# Nanobody substitutions against a DUF4194 domain-containing protein

Target, a DUF4194 domain-containing protein from Bacteroidota: MENNDSKSINYDFLLSDYSQQVFSKLDYALKDGVHLQRNGSDPELYTYLERYEHELKPYYQKLFGVRLEKKGEGDEQYFFLDYHSVERSGIPEIHKHNLKNEHIIIGLIIYKIIFFDGNIELNSIKKLKQKITLDYEEYEQGLVKLIAKSSDSARVNEDDIQIDKEVEGALRQFEKLGWLYRKQDHFELLASFQRLLYVYEDVIKNIDEIIARYQ

Starting nanobody, numbered sequentially like the target: QVQLQESGGGSVQAGGSLTLSCAASGYTYNINLSGWFRQAPGKENEGVAAILKLTGITTYADSVKGRFTISRDNAKDTVYLRMNSLKPEDTAIYYCASSTGISFSKEAISYWGQGTQVTVSS

Modelled complex:
């Protein structure tokens, strides 16, 4: 039968300034098994969760195969991730790495180029860099602005951002994390790279529109 | 260990269709990516199509996009390549391939099938 469960899911809440400041802390807390409540140690996380409950429930169900549950009544309400609804959650131990936002953006682009754009055998770093440059030639300013906004740098000097340098930085970080193997010009995506696929699939599908908005 | 068994090859007229099957047996838990390569006479081996086990996402070489469809039956550990609108240029030995990673270059493949011949006549 037809699958309609993905039709209404809206992941745009992740792009809000509020989400950019709070979501990662919330996500780590929930995945560590923290039960979040109004009178808990992190009331900001609870407030954020109340704000985005409607978006977060399908987010965790679809991307991780776990349920975001709410239990209790009144002031005793709390939220947590229920792993028992899915015996084998999709959250591996390595999910706790602190990736920089600009490297996440590069990872999403690599995934899109290989899996959505059909570059099935791509395994050359030189060709990967060339493909990123060509595919984003029309949207280079949007990509540069997105990288600059995602950086922790206080300076927003777009002239200092070089896409090839950002790609190389991301590849070094991914290699360090065990997400890819590289030797000279050769690279291979390892199974652990799938954390990006599992977490960000819908963002990957929309990355070109996101970049265009920053143009 | 994993063994890959292809079937469904054969001869067909241009414009026809064939479906290849690849049944996997053994320890398939760590297989994350499955797909097909082909090698035409005198040519290098090339990737044709691949499917990710976890998400079901498919990818295709440009030369077959829109004509070939890859799919997976998880219950049978079997991958299919439905080939429509076949051209003489599709004549090749087709190899089932699988990887414990998610790269589909020849160097990244963990297990290979024995190959099955597909011949497309003018």
């Amino acid at each position: 039968m037809e699958n309609n469960d993905s039709k209404s899911i809206n992941y745009d809440f992740l792009l809000s300034d509020y989400s950019q400041q709070v979501f990662s802390k919330l996500d780590y807390a929930l995945k560590d098994g923290v039960h979040l409540q109004r009178n808990g140690s992190d009331p900001e996380l609870y407030t954020y969760l109340e704000r985005y409950e409607h978006e977060l429930k399908p987010y965790y169900q679809k991307l991780f195969g776990v349920r975001l549950e709410k239990k209790g009544e009144g002031d005793e309400q709390y939220f947590f991730l229920d792993y028992h609804s899915v015996e084998r959650s999709g959250i591996p131990e390595i999910h706790k790495h602190n990736l920089k936002n600009e490297h996440i953006i590069i990872g999403l682009i690599i995934y899109k180029i290989i899996f959505f754009d059909g570059n099935i055998e791509l395994n050359s770093i030189k060709k990967l860099k060339q493909k990123i440059t060509l595919d984003y030639e029309e949207y280079e300013q949007g990509l540069v602005k997105l990288i600059a906004k995602s950086s922790d740098s206080a300076r927003v000097n777009e002239d200092d951002i070089q896409i090839d340098k950002e790609v190389e930085g991301a590849l070094r970080q991914f290699e360090k994390l065990g997400w890819l193997y590289r030797k000279q010009d050769h690279f291979e995506l390892l199974a652990s790279f799938q954390r990006l696929l599992y977490v960000y699939e819908d963002v990957i599908k929309n990355i070109d529109e996101i970049i265009a908005r920053y143009q | 260990q994993v063994q890959l068994q292809e079937s469904g090859g054969g001869s067909v007229q241009a414009g026809g269709s064939l479906t290849l099957s690849c049944a996997a047996s053994g320890y398939t838990y760590n297989i994350n990516l499955s797909g097909w390569f082909r090698q035409a006479p005198g040519k290098e081996n090339e990737g044709v199509a691949a499917i990710l086990k976890l998400t079901g996402i498919t990818t295709y070489a440009d030369s077959v996009k829109g004509r070939f469809t890859i799919s997976r039956d998880n219950a049978k550990d079997t991958v299919y390549l439905r080939m429509n609108s076949l051209k003489p240029e599709d004549t090749a030995i087709y190899y089932c391939a699988s990887s414990t990673g998610i790269s589909f270059s020849k160097e990244a493949i963990s297990y290979w099938g024995q190959g099955t011949q597909v011949t497309v006549s003018s």

All structures and binding effects described here were predicted by computation, and none were measured.

## Leucine 52 to valine and phenylalanine 104 to tyrosine

Under these substitutions, predicted affinity fell far below that of the starting design, which remained the current lead. Leu52 in the binder's CDR2 had packed against the target's helical Phe115, and Phe104 in CDR3 against the target's loop residue Ile120. The mutant had no reliable modelled pose. A shorter side chain at 52 or an added hydroxyl at 104 could have disturbed these hydrophobic contacts.

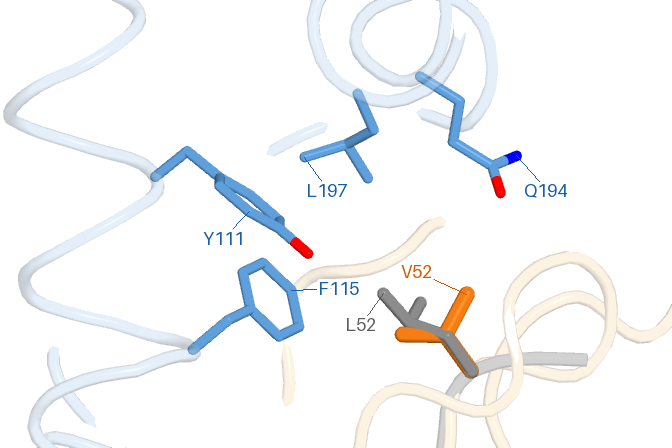
Leucine 52 to valine overlaid on the earlier pose, with the old side chain gray, the new one orange, and target Tyr111, Phe115, Gln194 and Leu197 blue. Here and below, any dashes link polar atoms that lie close in one sampled model; the discussion ignores those that don't recur across predictions.

## Asparagine 32 to aspartate and glycine 101 to alanine

With this pair, the binder was predicted to grip the target far worse. Asn32 in CDR1 had only grazed the target's Ala191 and Gln194, and Gly101 in CDR3 its Leu189 and Ala191. No dependable pose emerged. Such light contacts explained little, although losing glycine may have restricted the CDR3 backbone.

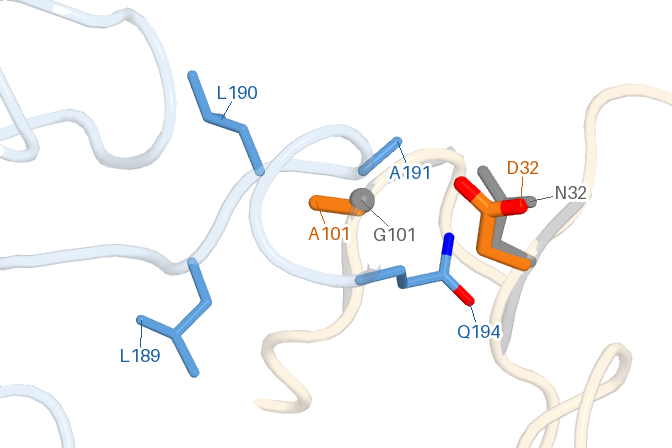
Asparagine 32 to aspartate and glycine 101 to alanine overlaid on the earlier pose, near target Leu189, Ala191 and Gln194.

## Leucine 52 to arginine and serine 103 to threonine

Following these changes, the complex showed severely impaired predicted binding. Ser103 in CDR3 had rested on the target's Glu188 and hydrogen-bonded to the backbone of its Leu189, both in a strand. The mutant could not be placed confidently. Arginine brought charge to the hydrophobic contact with the target's Phe115, and threonine added a branch beside the strand; either could have been responsible.

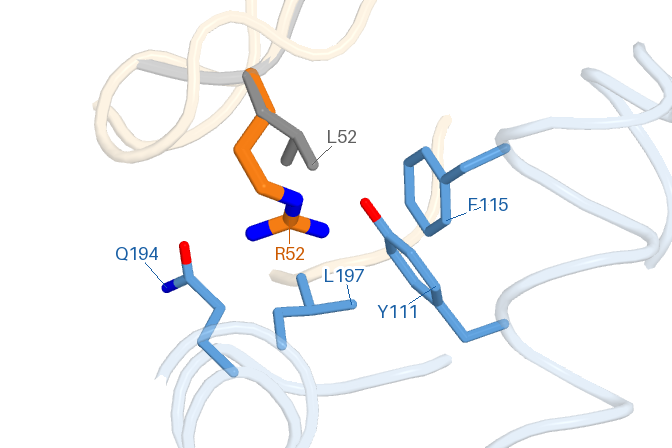
Leucine 52 to arginine overlaid on the earlier pose, near target Tyr111, Phe115 and Leu197.

## Glycine 101 to histidine and phenylalanine 104 to aspartate

The predicted binding call for His101 with Asp104 was a large loss. Histidine put a ring where glycine had skimmed the target's strand, while aspartate replaced the hydrophobic partner of the target's Ile120 with a charge. Without a trustworthy pose, crowding and lost packing were both only possibilities.

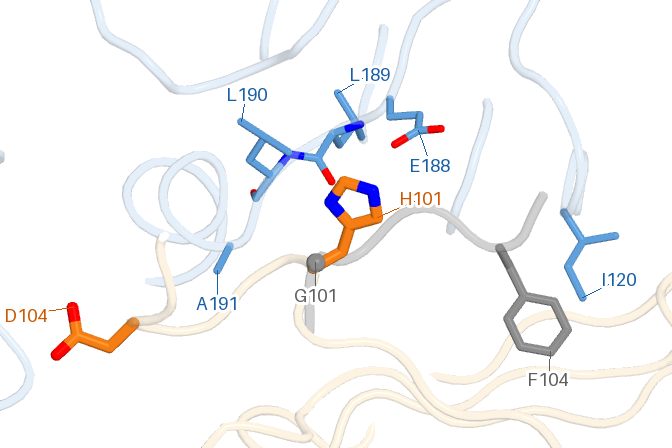
Glycine 101 to histidine and phenylalanine 104 to aspartate overlaid on the earlier pose, near target Ile120, Leu189 and Ala191.

## Glycine 101 to asparagine and isoleucine 102 to arginine

Under Asn101 and Arg102, modelled affinity dropped steeply. Ile102 in CDR3 had packed against the target's Phe115, Leu189, Phe193 and Gln194, and formed a backbone-to-backbone hydrogen bond with Leu189. The mutant's pose was unresolved. This largely hydrophobic pocket probably suited arginine poorly, though the loss of glycine may also have mattered.

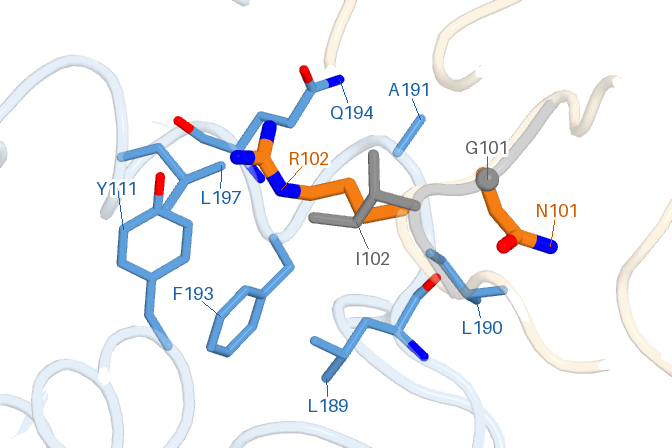
Glycine 101 to asparagine and isoleucine 102 to arginine overlaid on the earlier pose, near target Leu189, Phe193 and Gln194.

## Leucine 54 to isoleucine and threonine 55 to phenylalanine

With these CDR2 substitutions, the binder was predicted to grip the target better, and the mutant became the current lead. Leu54 had packed against the target's Tyr198, and Ile54 reached Leu197 as well. Thr55 had made no consistent contact, whereas Phe55 lay across the target's Leu197, Tyr198 and Glu201. Broader nonpolar coverage of this helix likely helped, although neither substitution was tested alone.

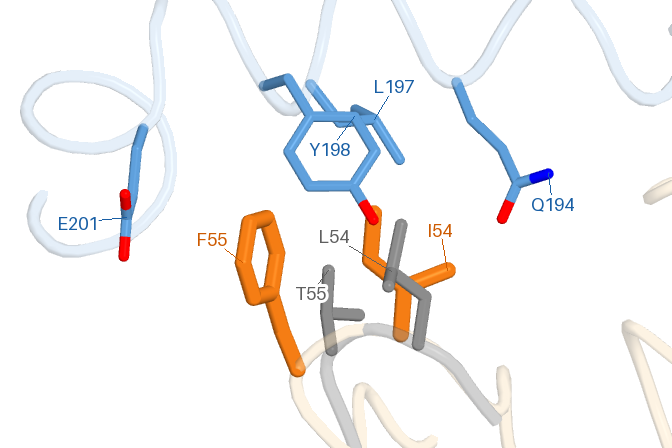
Leucine 54 to isoleucine and threonine 55 to phenylalanine, with the old binder overlaid on the new pose, near target Leu197, Tyr198 and Glu201.

## Tyrosine 29 to arginine and serine 105 to alanine

Following this pair, the complex showed much weaker predicted binding than the current lead. Tyr29 in CDR1 had leaned on the target's Glu73, and Ser105 in CDR3 on its loop residues Glu121 and Asn123. No convincing pose was found. Arginine might have complemented the glutamate, but alanine removed a hydroxyl beside polar residues, and their effects could not be separated.

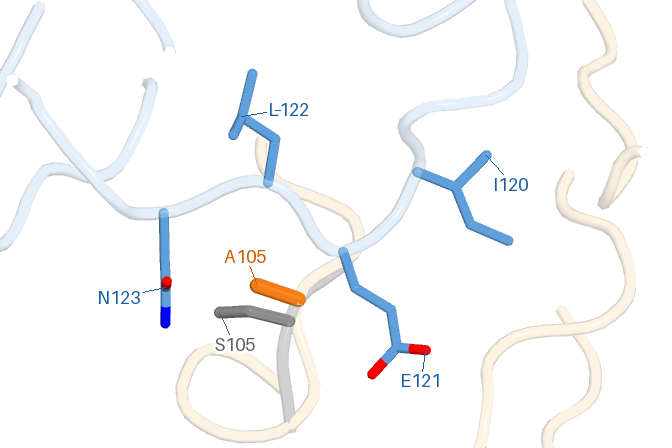
Serine 105 to alanine overlaid on the earlier pose, near target Glu121 and Asn123.

## Asparagine 30 to serine and leucine 33 to isoleucine

The predicted binding call for these CDR1 substitutions was a gain, and both were carried into the current lead. Asn30 had packed against the target's Glu76, while the smaller Ser30 only brushed Glu73 and Glu76. Ile33, like the leucine before it, made marginal contact with the target's Phe115. The contacts did not explain the improvement.

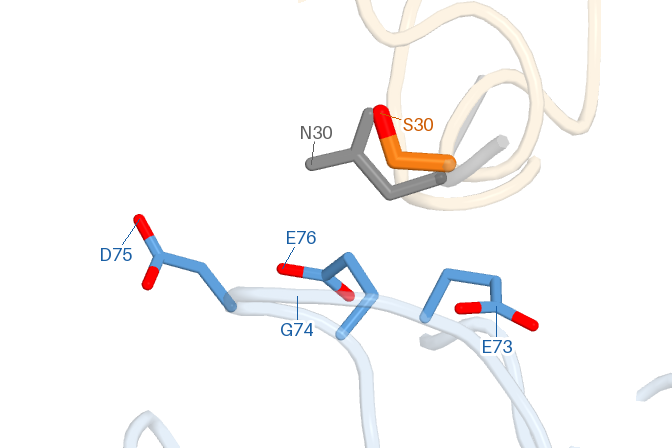
Asparagine 30 to serine, near target Glu73 and Glu76.

## Phenylalanine 55 to isoleucine and threonine 100 to valine

Under Ile55 and Val100, predicted affinity moved downward. Ile55 kept the target's Leu197 but lost Tyr198 and Glu201, and the binder's Ile54 lost Leu197. Thr100 in CDR3 had hydrogen-bonded to the target's Glu76; valine, lacking the hydroxyl, merely grazed Ala191. The binder's Ile57 and Ile102 gained packing on the target's Phe116 and Phe115, respectively, which apparently did not compensate.

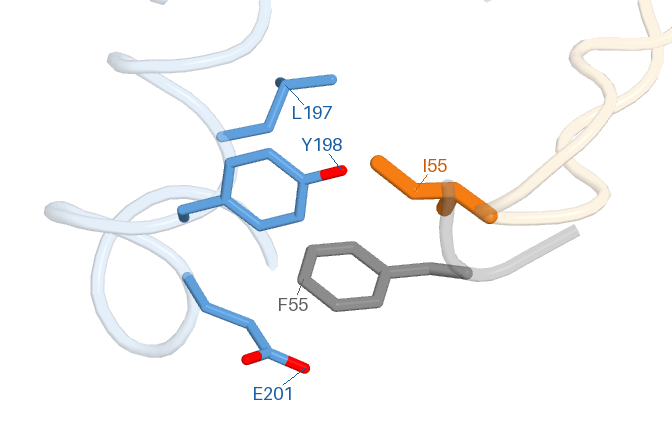
Phenylalanine 55 to isoleucine, near target Leu197, Tyr198 and Glu201.

## Isoleucine 102 to leucine and serine 105 to lysine

With Leu102 and Lys105, the binder's predicted grip was far worse, and no credible pose remained. Leucine preserved the hydrophobic character that had suited the target's Leu189 and Phe193. Lysine was the more drastic change, placing a long, charged chain where serine had fitted against the target's Glu121 and Asn123.

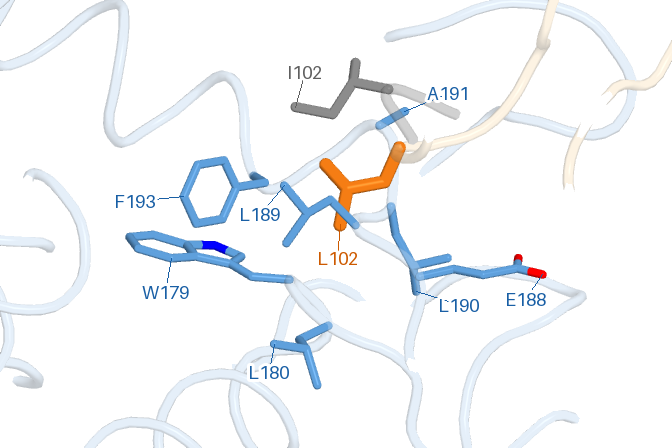
Isoleucine 102 to leucine overlaid on the earlier pose, near target Leu189, Ala191 and Phe193.

## Serine 99 to asparagine and isoleucine 102 to leucine

Following these CDR3 substitutions, the complex showed improved predicted binding, and the mutant became the current lead. Neither serine nor asparagine at 99 held a stable target contact. Leu102 retained the backbone bond to the target's Leu189 and the packing on Leu189, Phe193 and Gln194. The binder's Ser103 gained its own backbone-to-backbone bond with Leu189, while its Phe104 eased off the target's Ile120.

Closer pairing with the strand may have supplied the gain, though neither substitution could be credited alone. Since leucine was accommodated here, Lys105 was the likelier problem in the previous mutant.

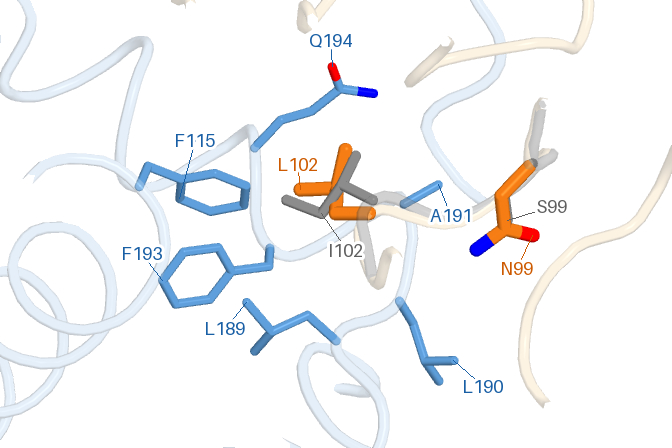
Serine 99 to asparagine and isoleucine 102 to leucine, with the old binder overlaid on the new pose, near target Leu189, Phe193 and Gln194.

## Tyrosine 29 to aspartate and lysine 106 to serine

The predicted binding call for this pair was essentially no change, so the current lead stayed. Tyr29 no longer had a persistent target contact, and Asp29 packed against the target's Glu73, bringing like charges together. Lys106 in CDR3, originally salt-bridged to the target's Glu121, now scarcely reached it, as was true of Ser106. The binder's Ser103 lost its backbone-to-backbone bond with the target's Leu189, suggesting that this bond was not decisive alone.

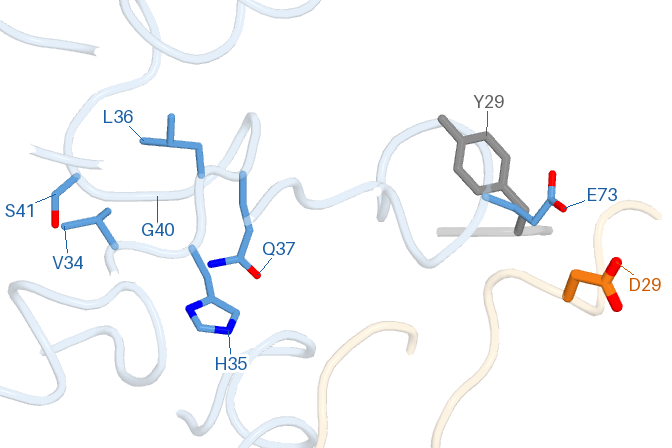
Tyrosine 29 to aspartate, near target Gln37, Ser41 and Glu73.

## Leucine 52 to methionine and phenylalanine 104 to valine

Under Met52 and Val104, computed affinity fell sharply. Met52 kept the target's Phe115 and added Leu197. Val104 packed on the target's Ile120, which phenylalanine had only brushed in the current lead, and the binder's Ile57 reached the target's Ile204. These added contacts did not account for the loss: touching more of the target was no guarantee of a better fit.

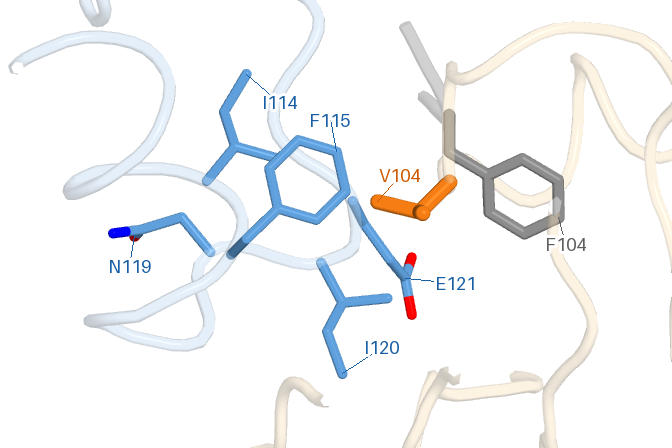
Phenylalanine 104 to valine, near target Phe115, Ile120 and Glu121.

## Phenylalanine 55 to tryptophan and leucine 102 to aspartate

With Trp55 and Asp102, the binder was predicted to hold the target far more weakly, and its pose was uncertain. Burying a carboxylate against the target's Leu189 and Phe193 would be costly, making aspartate the stronger suspect. Whether the larger ring at 55 could fit along the target's helix was left open.

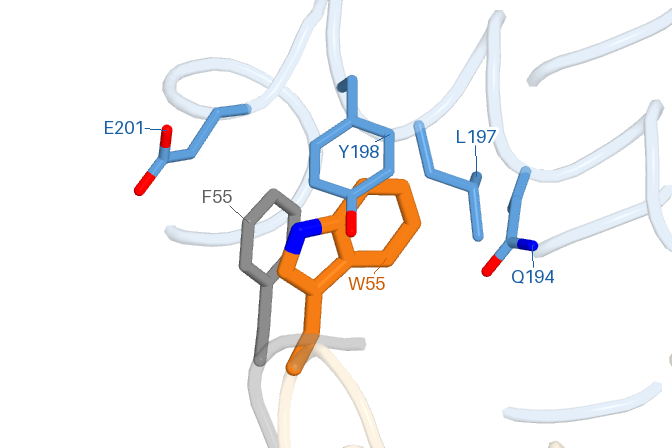
Phenylalanine 55 to tryptophan overlaid on the earlier pose, near target Leu197, Tyr198 and Glu201.

## Phenylalanine 55 to leucine and leucine 102 to tyrosine

Following these substitutions, the modelled complex showed greatly impaired binding. Leu55 retained only the target's Glu201. Tyr102 kept the backbone bond to the target's Leu189, but traded packing on Leu189 and Phe193 for Ala191 and a hydrogen bond to Gln194. The binder's Ser103 also lost its backbone-to-backbone bond. Tyrosine seemed too bulky for the pocket, and a new polar contact apparently could not replace hydrophobic packing at both sites.

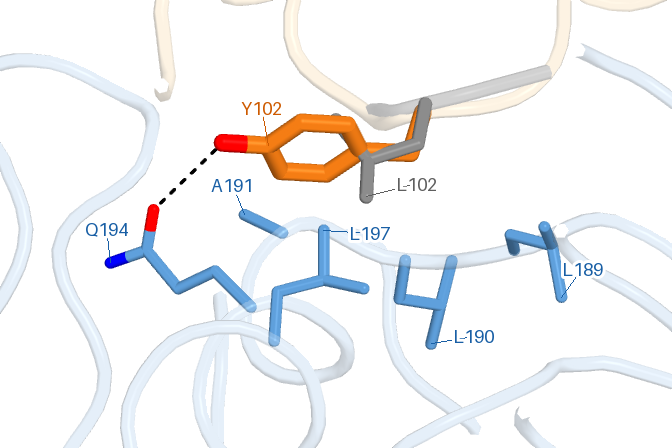
Leucine 102 to tyrosine, with the old binder overlaid on the new pose, near target Leu189, Ala191 and Gln194.

## Tyrosine 29 to aspartate and phenylalanine 55 to glycine

The predicted binding call for Asp29 with Gly55 was a heavy loss. Asp29 again sat by the target's Glu73, while Gly55 gave up the contacts with its Leu197, Tyr198 and Glu201. The binder's Ile57 gained the target's Phe116, but framework Lys65 lost its hydrogen bond to the target's Asp117 backbone. Because Asp29 had been tolerated earlier, removing the ring was the probable cause.

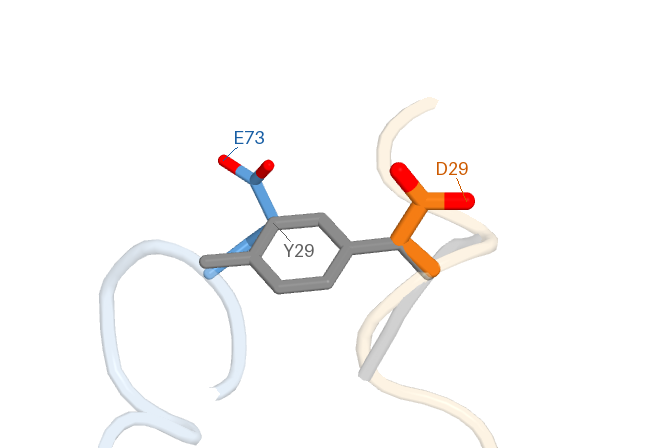
Tyrosine 29 to aspartate, with the old binder overlaid on the new pose, near target Glu73.

## Leucine 52 to phenylalanine and phenylalanine 104 to tyrosine

Under Phe52 and Tyr104, predicted affinity moved far downward, with no reliable pose. A rigid ring may have been too large for leucine's place against the target's Phe115. However, Tyr104, near the target's Ile120 and Glu121, had also featured in an earlier large loss, so either substitution could have been at fault.

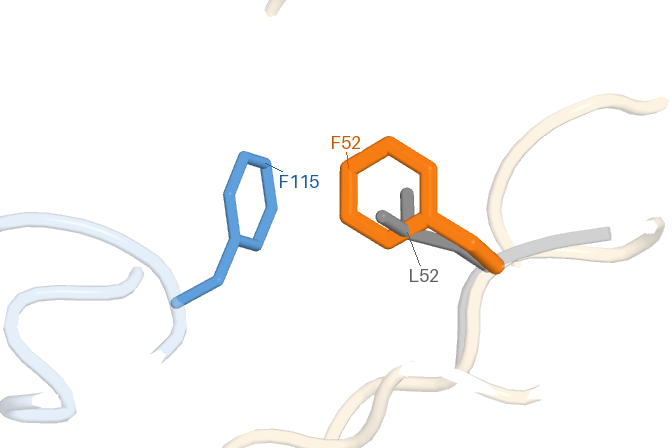
Leucine 52 to phenylalanine overlaid on the earlier pose, near target Phe115.

## Tyrosine 29 to lysine and threonine 59 to tyrosine

With Lys29 and Tyr59, the binder's predicted grip was much poorer, and it could not be positioned with confidence. Tyr29 had no regular contact to lose. Thr59 in CDR2 had hydrogen-bonded to the backbone of the target's Phe115 and packed against Phe115 and Ile120. Tyrosine plausibly crowded that site, although both mutants with a positive charge at 29 had fared badly.

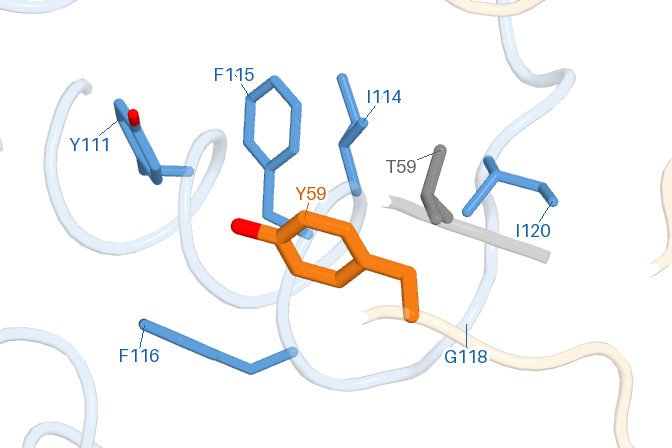
Threonine 59 to tyrosine overlaid on the earlier pose, near target Ile114, Phe115 and Ile120.

## The best design and what the target favored

The best design carried Ser30, Ile33, Ile54, Phe55, Asn99 and Leu102. It was predicted to bind far better than the starting nanobody, with a confidently modelled interface.

Its sequence: QVQLQESGGGSVQAGGSLTLSCAASGYTYSINISGWFRQAPGKENEGVAAILKIFGITTYADSVKGRFTISRDNAKDTVYLRMNSLKPEDTAIYYCASNTGLSFSKEAISYWGQGTQVTVSS

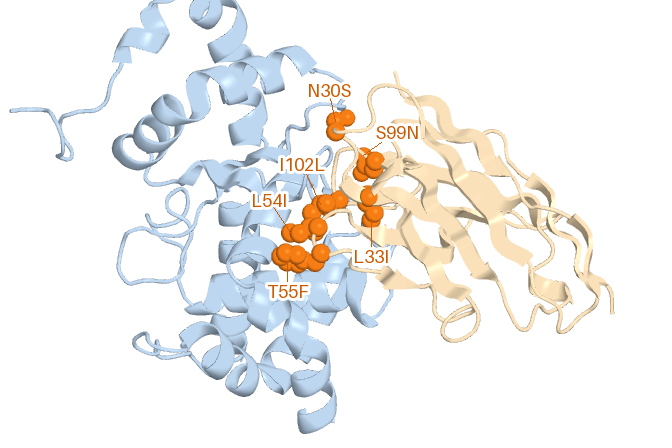
The final complex, with the target pale blue, the binder pale orange and the substituted side chains shown as orange spheres.

The predictions favored hydrophobic coverage of the target's Leu197 and Tyr198 by the binder's Ile54 and Phe55; mutants with a smaller residue at 55 fared worse. They also favored a medium aliphatic side chain at binder position 102, against the target's Leu189 and Phe193, with the backbone of 102 and Ser103 bonded to Leu189.

Around the target's Phe115 and Ile120, the binder's Leu52 and compact Thr59 were preferred, and its small, polar Ser105 suited the target's Glu121 and Asn123. Framework Phe37, Gly47 and Lys65 and CDR3 Glu107 added untested support along the target's Asp117 to Asn123 stretch.

With the caveat that every substitution was tested in a pair, the predictions favored avoiding charge or an aromatic ring at binder position 102, bulk at 59 and positive charge at 29, and leaving Leu52, Gly101, Ser103, Phe104 and Ser105 as they were.